Changing a nanobody against a YdeI/OmpD-associated bacteriocin-protection protein

The target, a bacteriocin-protection protein of the YdeI/OmpD-associated family from the Bacteroidota/Chlorobiota group: MPVSELKTFFATDRKAWRKWLEKNHANSPGVWLIYYKKTSGKKRLEYNDAVEEALCFGWIDSTIRPIDDERYMQRFSQRKSKSGWSALNKRRIEKMIEQNLMTKSGLEKIEDAKKSGAWAGLDQIEALKLPEDFEKALSRNKRASVNFENFPQFAKKQFLYHINSAKRPETRKQRIRLLIKMAALNKKPTM

The starting nanobody, numbered sequentially like the target: EVQLVESGGGTVQPGGSLRLSCEVSGTSFTIQWMGWDRQAPGKQRELVATITANGFIEYADSVKGRFAISRDKDKNTVYLEMNNLKPEDTAVYYCDVNVRRRGSTDLLRSWGQGTQVTVSS

Here is the predicted structure of the unmutated complex.
Amino acid sequence: MPVSELKTFFATDRKAWRKWLEKNHANSPGVWLIYYKKTSGKKRLEYNDAVEEALCFGWIDSTIRPIDDERYMQRFSQRKSKSGWSALNKRRIEKMIEQNLMTKSGLEKIEDAKKSGAWAGLDQIEALKLPEDFEKALSRNKRASVNFENFPQFAKKQFLYHINSAKRPETRKQRIRLLIKMAALNKKPTM
Amino acid sequence: EVQLVESGGGTVQPGGSLRLSCEVSGTSFTIQWMGWDRQAPGKQRELVATITANGFIEYADSVKGRFAISRDKDKNTVYLEMNNLKPEDTAVYYCDVNVRRRGSTDLLRSWGQGTQVTVSS
């Protein structure tokens, strides 16, 4: 989708961004949030603060685009139900809960993610729990299975992160095929 | 862990008014948000209004301008003033709260038993 078709919003502080979210979070398809760069020397909204406020309303950041010497913009939109939850964003959410800043909309995204398994998804990678499609594909290739079992934990996690980062089913299937071939050759991914 | 005490329901004629209240009590908790849901016979439960700890208010479109949510921070009580009531407002109204224990990020969402609001001509 052309990201340039979303409206822009220029915020120089956290309060302005939160007010925008309060008014628009339920009905907006997304927004390009404009920031001053740190090097501009101007009063600016910090990236971490912008993400914290977005999480309070169930929104998430994505693509960054430059504007000029002093400014860049970043896309924010409602979180999709299948999006993964990073450890950093979970800590941000804990902070927002402690500060009583979460809204019902933000908390509902968390509850939906817990019900769907998306909340725990990255936790399973850290625990080296193989997804069923990868496990089945691995079981069909004896060399890949033996080699993968002997990989260091860090390398096994790299395989799983690469699979998990695929957004489309077709891409995921191709990545699994490639990773099985790499494992059969006793090679780690270069990601 | 928390207790919810609801009051204020009843039967009124169209155009009438009611005030619901819900007091949240318990040991060492902090409110994230408070609010009201409703469920009419044969329909899904729907949001009516919420208010967060810092005062951010949201309403369902169907009640904007007629209902007003408020809270008493000292008593941890949420109110719903319902004015110009219509037959379609007939439903069981539930106090709906989200809290955490002091010193924890574990959240508890709790609903009251509900109070009947009936608007009949």
């Amino acid at each position: 989708m052309p990201v340039s078709e979303l409206k822009t919003f220029f915020a120089t502080d956290r309060k302005a961004w939160r007010k925008w979210l309060e008014k628009n979070h339920a009905n907006s398809p997304g927004v390009w949030l404009i920031y001053y760069k740190k090097t501009s020397g101007k009063k600016r909204l910090e990236y971490n603060d912008a993400v914290e406020e977005a999480l309070c309303f169930g929104w998430i950041d994505s693509t960054i685009r430059p504007i000029d010497d002093e400014r860049y913009m970043q896309r924010f939109s409602q979180r999709k139900s299948k999006s993964g939850w990073s450890a950093l964003n979970k800590r941000r959410i804990e902070k927002m809960i402690e500060q009583n800043l979460m809204t019902k909309s933000g908390l509902e995204k968390i509850e939906d993610a817990k019900k769907s398994g998306a909340w725990a998804g990255l936790d399973q990678i850290e625990a080296l729990k193989l997804p069923e499609d990868f496990e089945k594909a691995l079981s069909r290739n004896k060399r890949a299975s033996v080699n993968f079992e002997n990989f260091p934990q860090f390398a096994k996690k790299q395989f799983l992160y690469h699979i998990n980062s695929a957004k489309r089913p077709e891409t995921r299937k191709q990545r699994i095929r490639l990773l099985i071939k790499m494992a059969a050759l006793n090679k780690k991914p270069t990601m | 862990e928390v207790q919810l005490v609801e009051s204020g329901g009843g039967t009124v004629q169209p155009g009438g008014s009611l005030r619901l209240s819900c007091e949240v009590s318990g040991t060492s908790f902090t409110i994230q948000w408070m609010g009201w849901d409703r469920q009419a016979p044969g329909k899904q439960r729907e949001l009516v209004a919420t208010i967060t700890a810092n005062g951010f208010i949201e309403y369902a479109d169907s009640v904007k301008g007629r209902f007003a949510i408020s809270r008493d921070k000292d008593k941890n009580t949420v109110y719903l003033e319902m004015n110009n009531l219509k037959p379609e407002d007939t439903a069981v109204y539930y106090c709906d709260v989200n809290v955490r224990r002091r010193g924890s990020t574990d959240l508890l969402r709790s609903w009251g038993q509900g109070t009947q609001v009936t608007v009949s001509s």

Every structure and every effect on binding described here is computed, not measured.

1. What does F56W+T105S do to the starting nanobody? Prediction: The calculation strongly disfavors this mutant and finds no reliable binding position for it. In the starting design, Phe56 in CDR2 rests against the target's Glu22, Phe57 and Thr103, while Thr105 in CDR3 lies along the target's Glu94, Ile97 and Glu98. Tryptophan may be too bulky, or serine may miss threonine's methyl group, but the two effects cannot be separated.

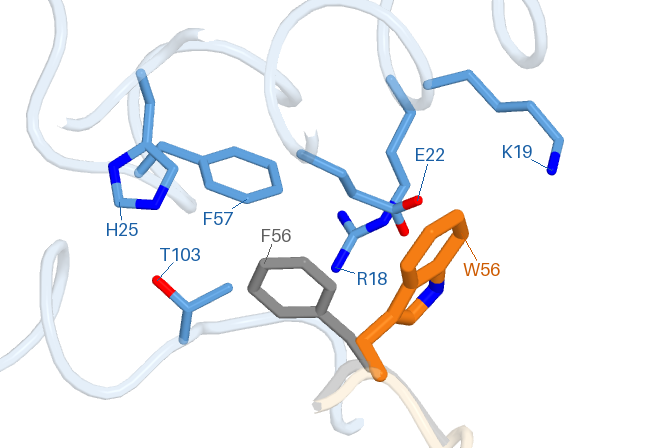
F56W, laid onto the earlier design's pose near target Glu22, Phe57 and Thr103, with the old side chain gray, the new one orange and target residues blue. Dashes in these pictures mark polar contacts in a single prediction; a bond that most other predictions lack is treated as absent in the text.

2. How does W33D fare? Prediction: It comes out far behind the incumbent, still the starting design, and cannot be placed with confidence. Trp33 in CDR1 lies against the target's Lys104. Aspartate might seem a natural partner for lysine, but the nanobody's Asp37 and Asp96 already form salt bridges to it. Position 33 probably serves better as a broad surface for the lysine's hydrocarbon stem.

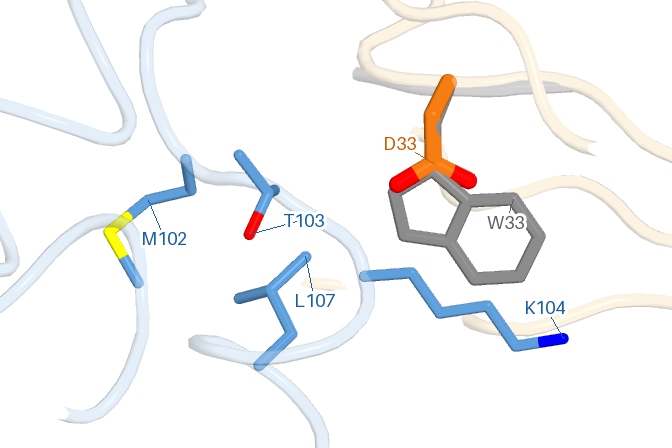
W33D, laid onto the earlier design's pose, with target Thr103, Lys104 and Leu107.

3. What follows from N54L+F56K in CDR2? Prediction: The pair is predicted to destabilize the complex severely, leaving its arrangement uncertain. Asn54 only grazes the target's Arg18 and Leu101, so Phe56 has more to lose. A flexible, charged lysine is plausibly a poor substitute for a ring beside the target's Phe57, although the leucine may share the blame.

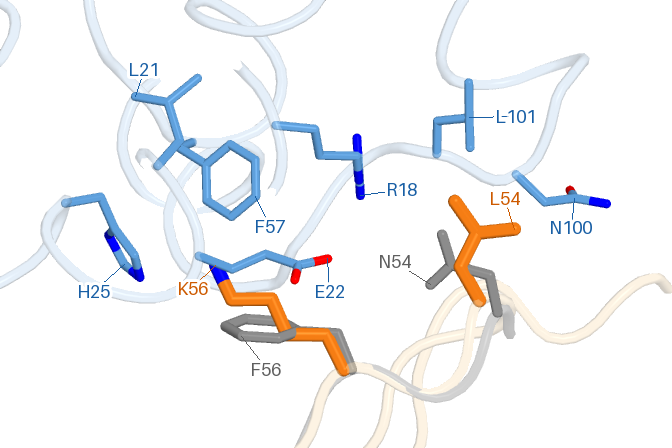
N54L+F56K, laid onto the earlier design's pose, with target Arg18, Glu22, Phe57 and Leu101.

4. What is the effect of T52L? Prediction: This mutant falls far behind, with no dependable model of the bound state. Thr52 in CDR2 sits against the target's Thr103. Leucine is longer and has no hydroxyl, so the likely reading is that this spot has little room or prefers a polar group.

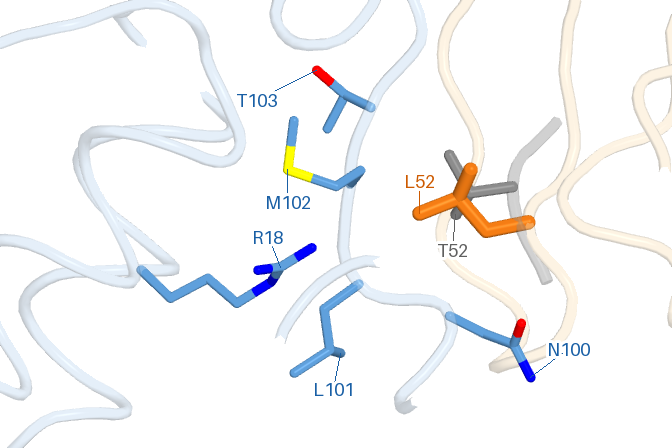
T52L beside target Leu101, Met102 and Thr103.

5. How does N54H+F56Y compare with the incumbent? Prediction: The two come out about level, and the starting design stays. His54 leans on the target's Asn100 and Leu101 and hydrogen-bonds to the Asn100 backbone. Tyr56 keeps the phenylalanine's contacts and adds hydrogen bonds to the target's His25 and the backbone of Glu22. Elsewhere, the nanobody's Gln32 reaches target Ile97, and its Glu58 bonds to target Ser105. These additions bring no net gain, perhaps because burying polar groups costs about as much as their bonds return.

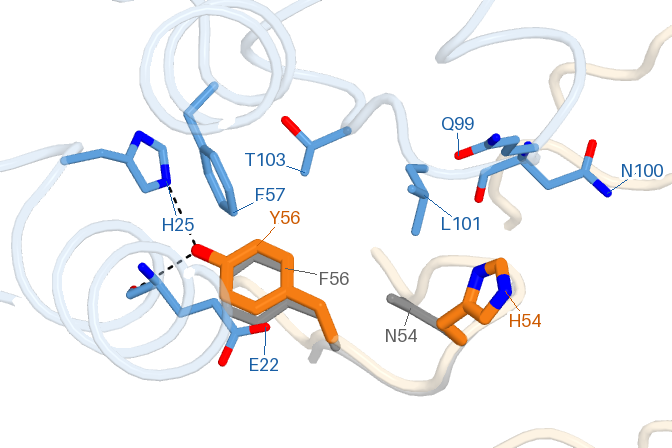
N54H+F56Y with target Glu22, His25, Phe57, Asn100 and Leu101.

6. What happens with T30I+T52S? Prediction: The calculation favors this mutant, which becomes the incumbent. Position 30 in CDR1 only brushes the target's Asn100, as either threonine or isoleucine. Ser52 gives up threonine's firmer contact with the target's Thr103 and just skims Met102, Thr103 and Lys104. A preference for a small residue here would agree with the T52L result, but the contacts do not explain the gain, and neither change is tested alone.

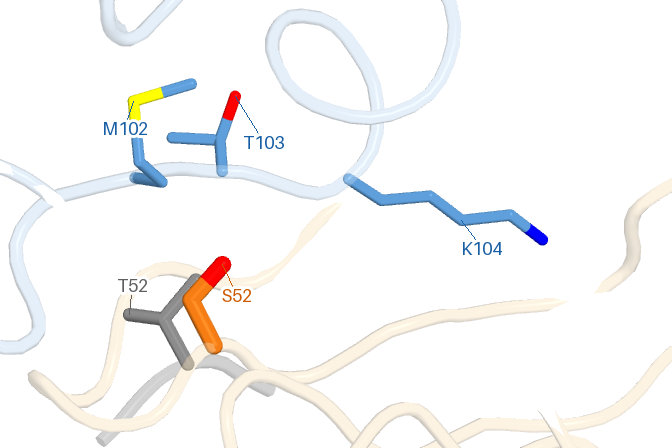
T52S beside target Met102, Thr103 and Lys104.

7. With Ile30 and Ser52 in place, what does N54A do? Prediction: It is predicted to stabilize the complex and is carried forward. Like the asparagine it replaces, Ala54 makes only glancing contact with the target's Arg18, Asn100 and Leu101. The salt bridge from framework Asp37 to target Lys104 even drops out of the model. The contacts offer no clear cause, though shedding an amide that has no firm partner may help.

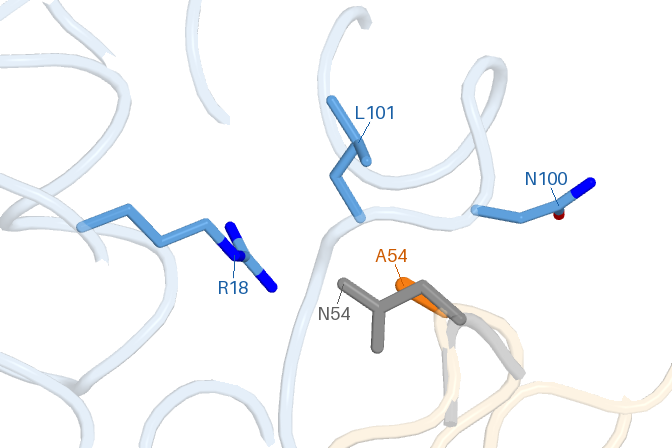
N54A near target Arg18, Asn100 and Leu101.

8. Where does E58D+T105S stand? Prediction: It lands far behind the incumbent. Glu58 in CDR2 hydrogen-bonds to the target's His25, whereas the shorter aspartate only comes near His25 and Ser105. In CDR3, the new serine still meets the target's Ile97 but loses threonine's hold on Glu94 and Glu98. Both changes keep the chemical character while removing a carbon, which suggests that reach matters at one or both sites.

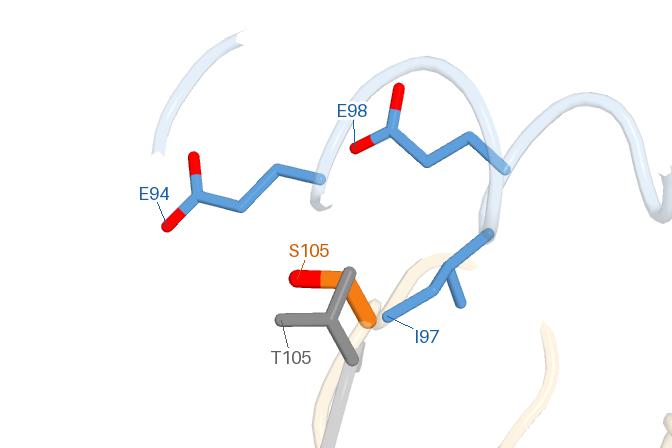
T105S facing target Glu94, Ile97 and Glu98.

9. What comes of W33E+T50V? Prediction: The mutant is heavily disfavored by the calculation, which settles on no trustworthy complex. Both Trp33 and Thr50, in CDR2, flank the target's Lys104. Valine keeps threonine's shape without its hydroxyl, and glutamate replaces the ring with an acid. The resemblance to W33D makes position 33 the likelier culprit, but the valine's own effect is unknown.

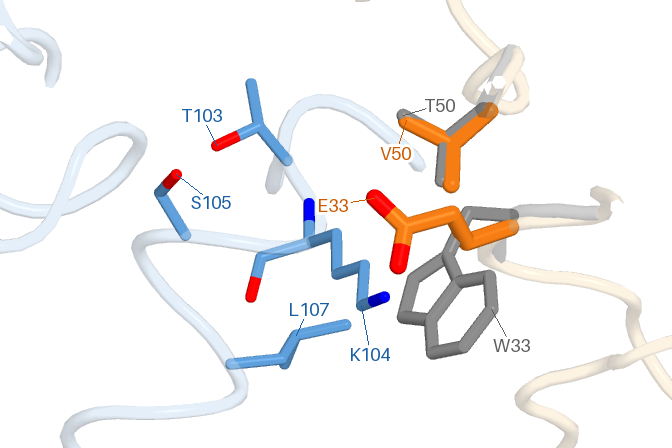
W33E+T50V, laid onto the earlier design's pose, with target Thr103, Lys104 and Leu107.

10. What about W33Y+N98M? Prediction: This pair comes out ahead and becomes the incumbent. Tyr33 keeps a ring against the target's Lys104 and also meets its Leu107. In CDR3, Met98 settles onto that same leucine, which Asn98 hardly reaches. The nanobody's Asp37 regains its salt bridge to Lys104, although its Asp96 now lies near the like-charged target Glu108. Better nonpolar cover of the leucine is a plausible reason for the gain, and both changes contribute to that cover.

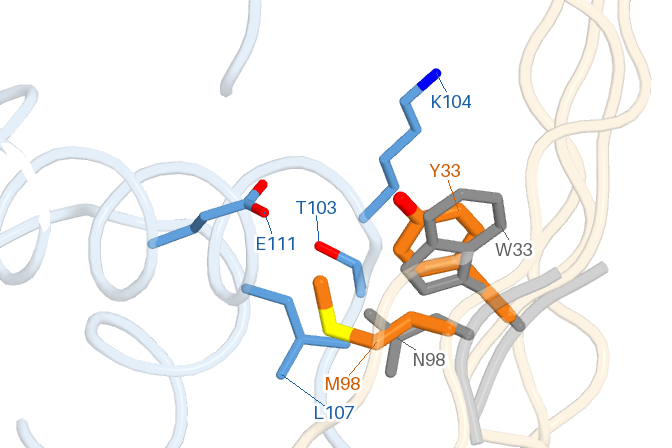
W33Y+N98M with target Lys104 and Leu107.

11. How does the complex respond to R100F? Prediction: A large destabilization is predicted, and the nanobody's placement becomes unreliable. Arg100 in CDR3 lies along the target's Ile97 and Glu98, hydrogen-bonds to the backbone of both, and also bonds to the target's Asn100. Phenylalanine offers bulk but no side-chain donors, so it probably leaves these polar groups near the end of a helix unpartnered.

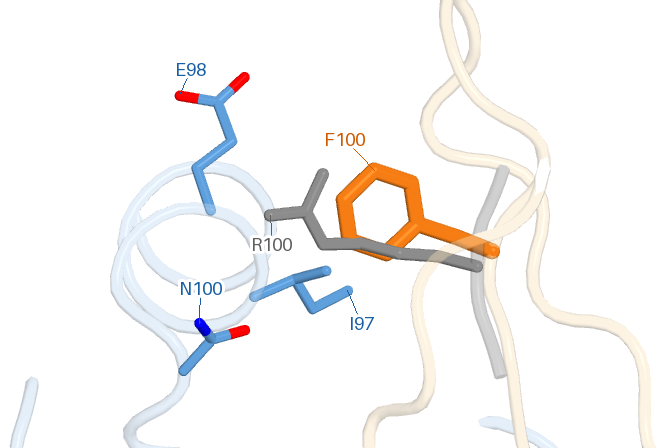
R100F beside target Ile97, Glu98 and Asn100.

12. What does Q32T+Y33N do in CDR1? Prediction: The calculation disfavors it. Gln32 hydrogen-bonds to the target's Asn100, a bond the shorter threonine does not make. Asn33 still touches the target's Lys104 but no longer its Leu107. The nanobody's Arg100 also loses its close fit against target Glu98. These losses apparently outweigh the easing of the like-charge pairing between nanobody Asp96 and target Glu108.

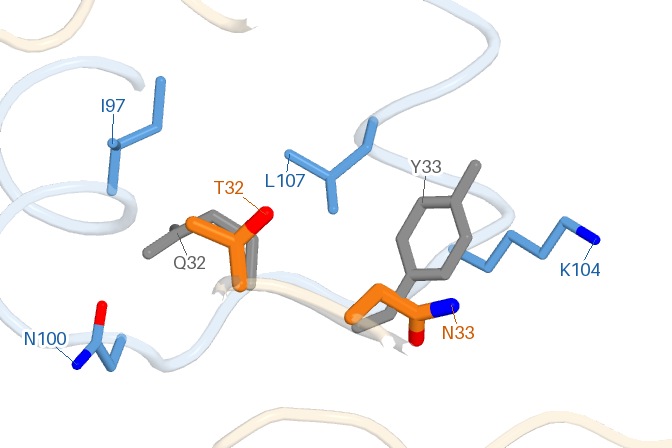
Q32T+Y33N with target Asn100, Lys104 and Leu107.

13. How does F56L+R100H turn out? Prediction: It comes out behind the incumbent. Leu56 touches the same target residues as phenylalanine: Glu22, Phe57 and Thr103. His100 keeps contact with the target's Ile97 but makes none of arginine's hydrogen bonds. The nanobody's Gln32 picks up a bond to the Ile97 backbone and contacts with target Ile97 and Leu107, without making up the difference. Losing the arginine is the more visible cost, though the leucine is not cleared.

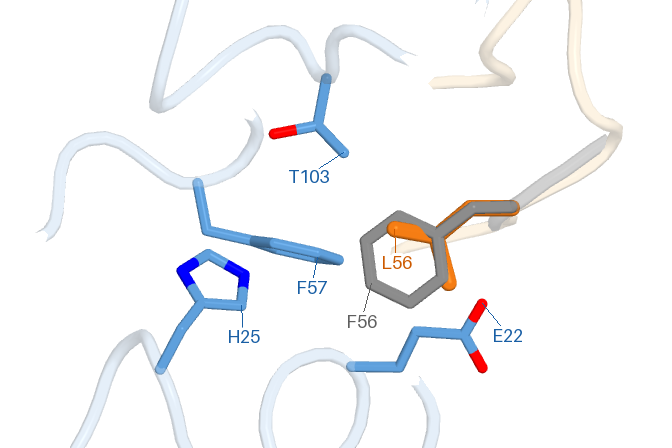
F56L with target Glu22, Phe57 and Thr103.

14. What is the result of Y33A+L107G? Prediction: These changes are predicted to destabilize the complex. Ala33 retains contact with the target's Lys104 but not its Leu107. The nanobody's own Leu107, in CDR3, covers the target's Ile97 and Leu107, and glycine makes no lasting contact in its place. Nanobody Gln32 and Met98 find new contacts, but Gln32 loses its bond to target Asn100, and Arg100 its bond to the target's Glu98 backbone. Stripping this nonpolar patch seems to unsettle the neighboring polar contacts too.

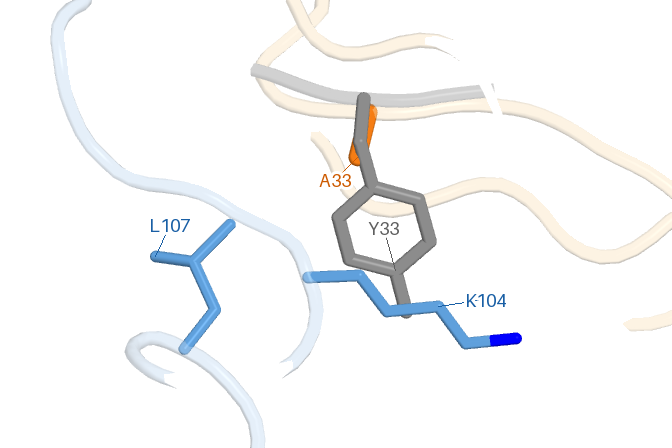
Y33A near target Lys104 and Leu107.

15. What does Q32V+R100K bring? Prediction: The mutant is strongly disfavored by the calculation. Lys100 keeps the hydrogen bonds to the backbone of the target's Ile97 and Glu98, but not arginine's snug fit against them. Neither it nor Val32 bonds to the target's Asn100, and the two Leu107 side chains part. New hydrogen bonds, from the nanobody's Ile31 backbone to Asn100 and from its Thr105 to target Glu94, do not compensate. Positive charge alone appears insufficient at position 100, although the valine may account for some of the drop.

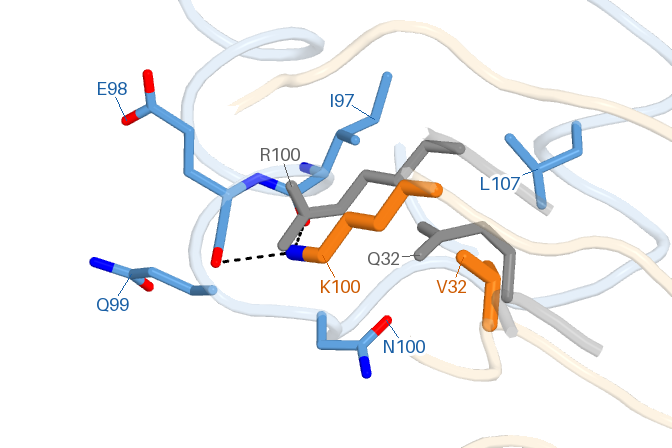
Q32V+R100K with target Ile97, Glu98, Asn100 and Leu107.

The best design overall is mutant 10, which carries T30I+W33Y+T52S+N54A+N98M. It has a confidently modelled interface and comes out far ahead of the start in the prediction.

Its sequence: EVQLVESGGGTVQPGGSLRLSCEVSGTSFIIQYMGWDRQAPGKQRELVATISAAGFIEYADSVKGRFAISRDKDKNTVYLEMNNLKPEDTAVYYCDVMVRRRGSTDLLRSWGQGTQVTVSS

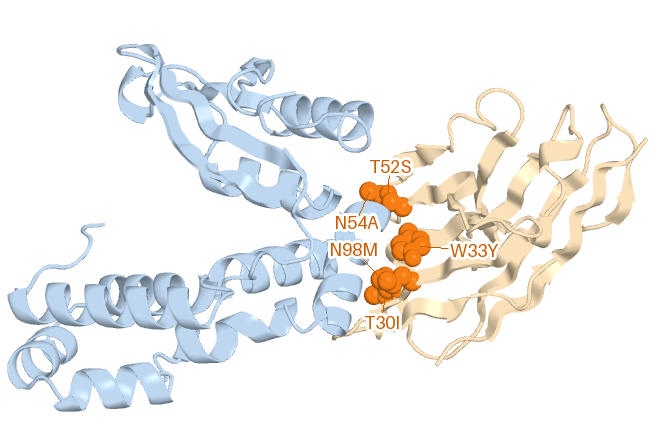
The final complex, with the target pale blue, the nanobody pale orange and the side chains that differ from the start as orange spheres.

What does this target want from a binder? The predictions favor enclosing its Lys104, with an aromatic ring at nanobody position 33, Leu47 and Thr50 alongside, and Asp37 and Asp96 supplying the countercharge. They favor nonpolar cover for the target's Ile97 and Leu107, provided by the nanobody's Tyr33, Met98, Thr105 and Leu107. In the final model, the nanobody's Arg109 also forms salt bridges with target Glu108 and Glu111, though it sits near the like-charged Lys104.

Around the target's Glu98 and Asn100, the predictions favor long hydrogen-bond donors: Arg100, for which no tested replacement holds up, and Gln32. In CDR2 they favor small residues at 52 and 54, phenylalanine or possibly tyrosine at 56 against the target's Phe57, and a glutamate at 58 that can reach the target's His25.

The clearest things to avoid, each predicted to be costly alone, are aspartate at nanobody position 33, leucine at 52 and phenylalanine at 100. Shortening the side chains at 32, 58, 105 or 107 also looks unfavorable, though that evidence comes only from paired changes.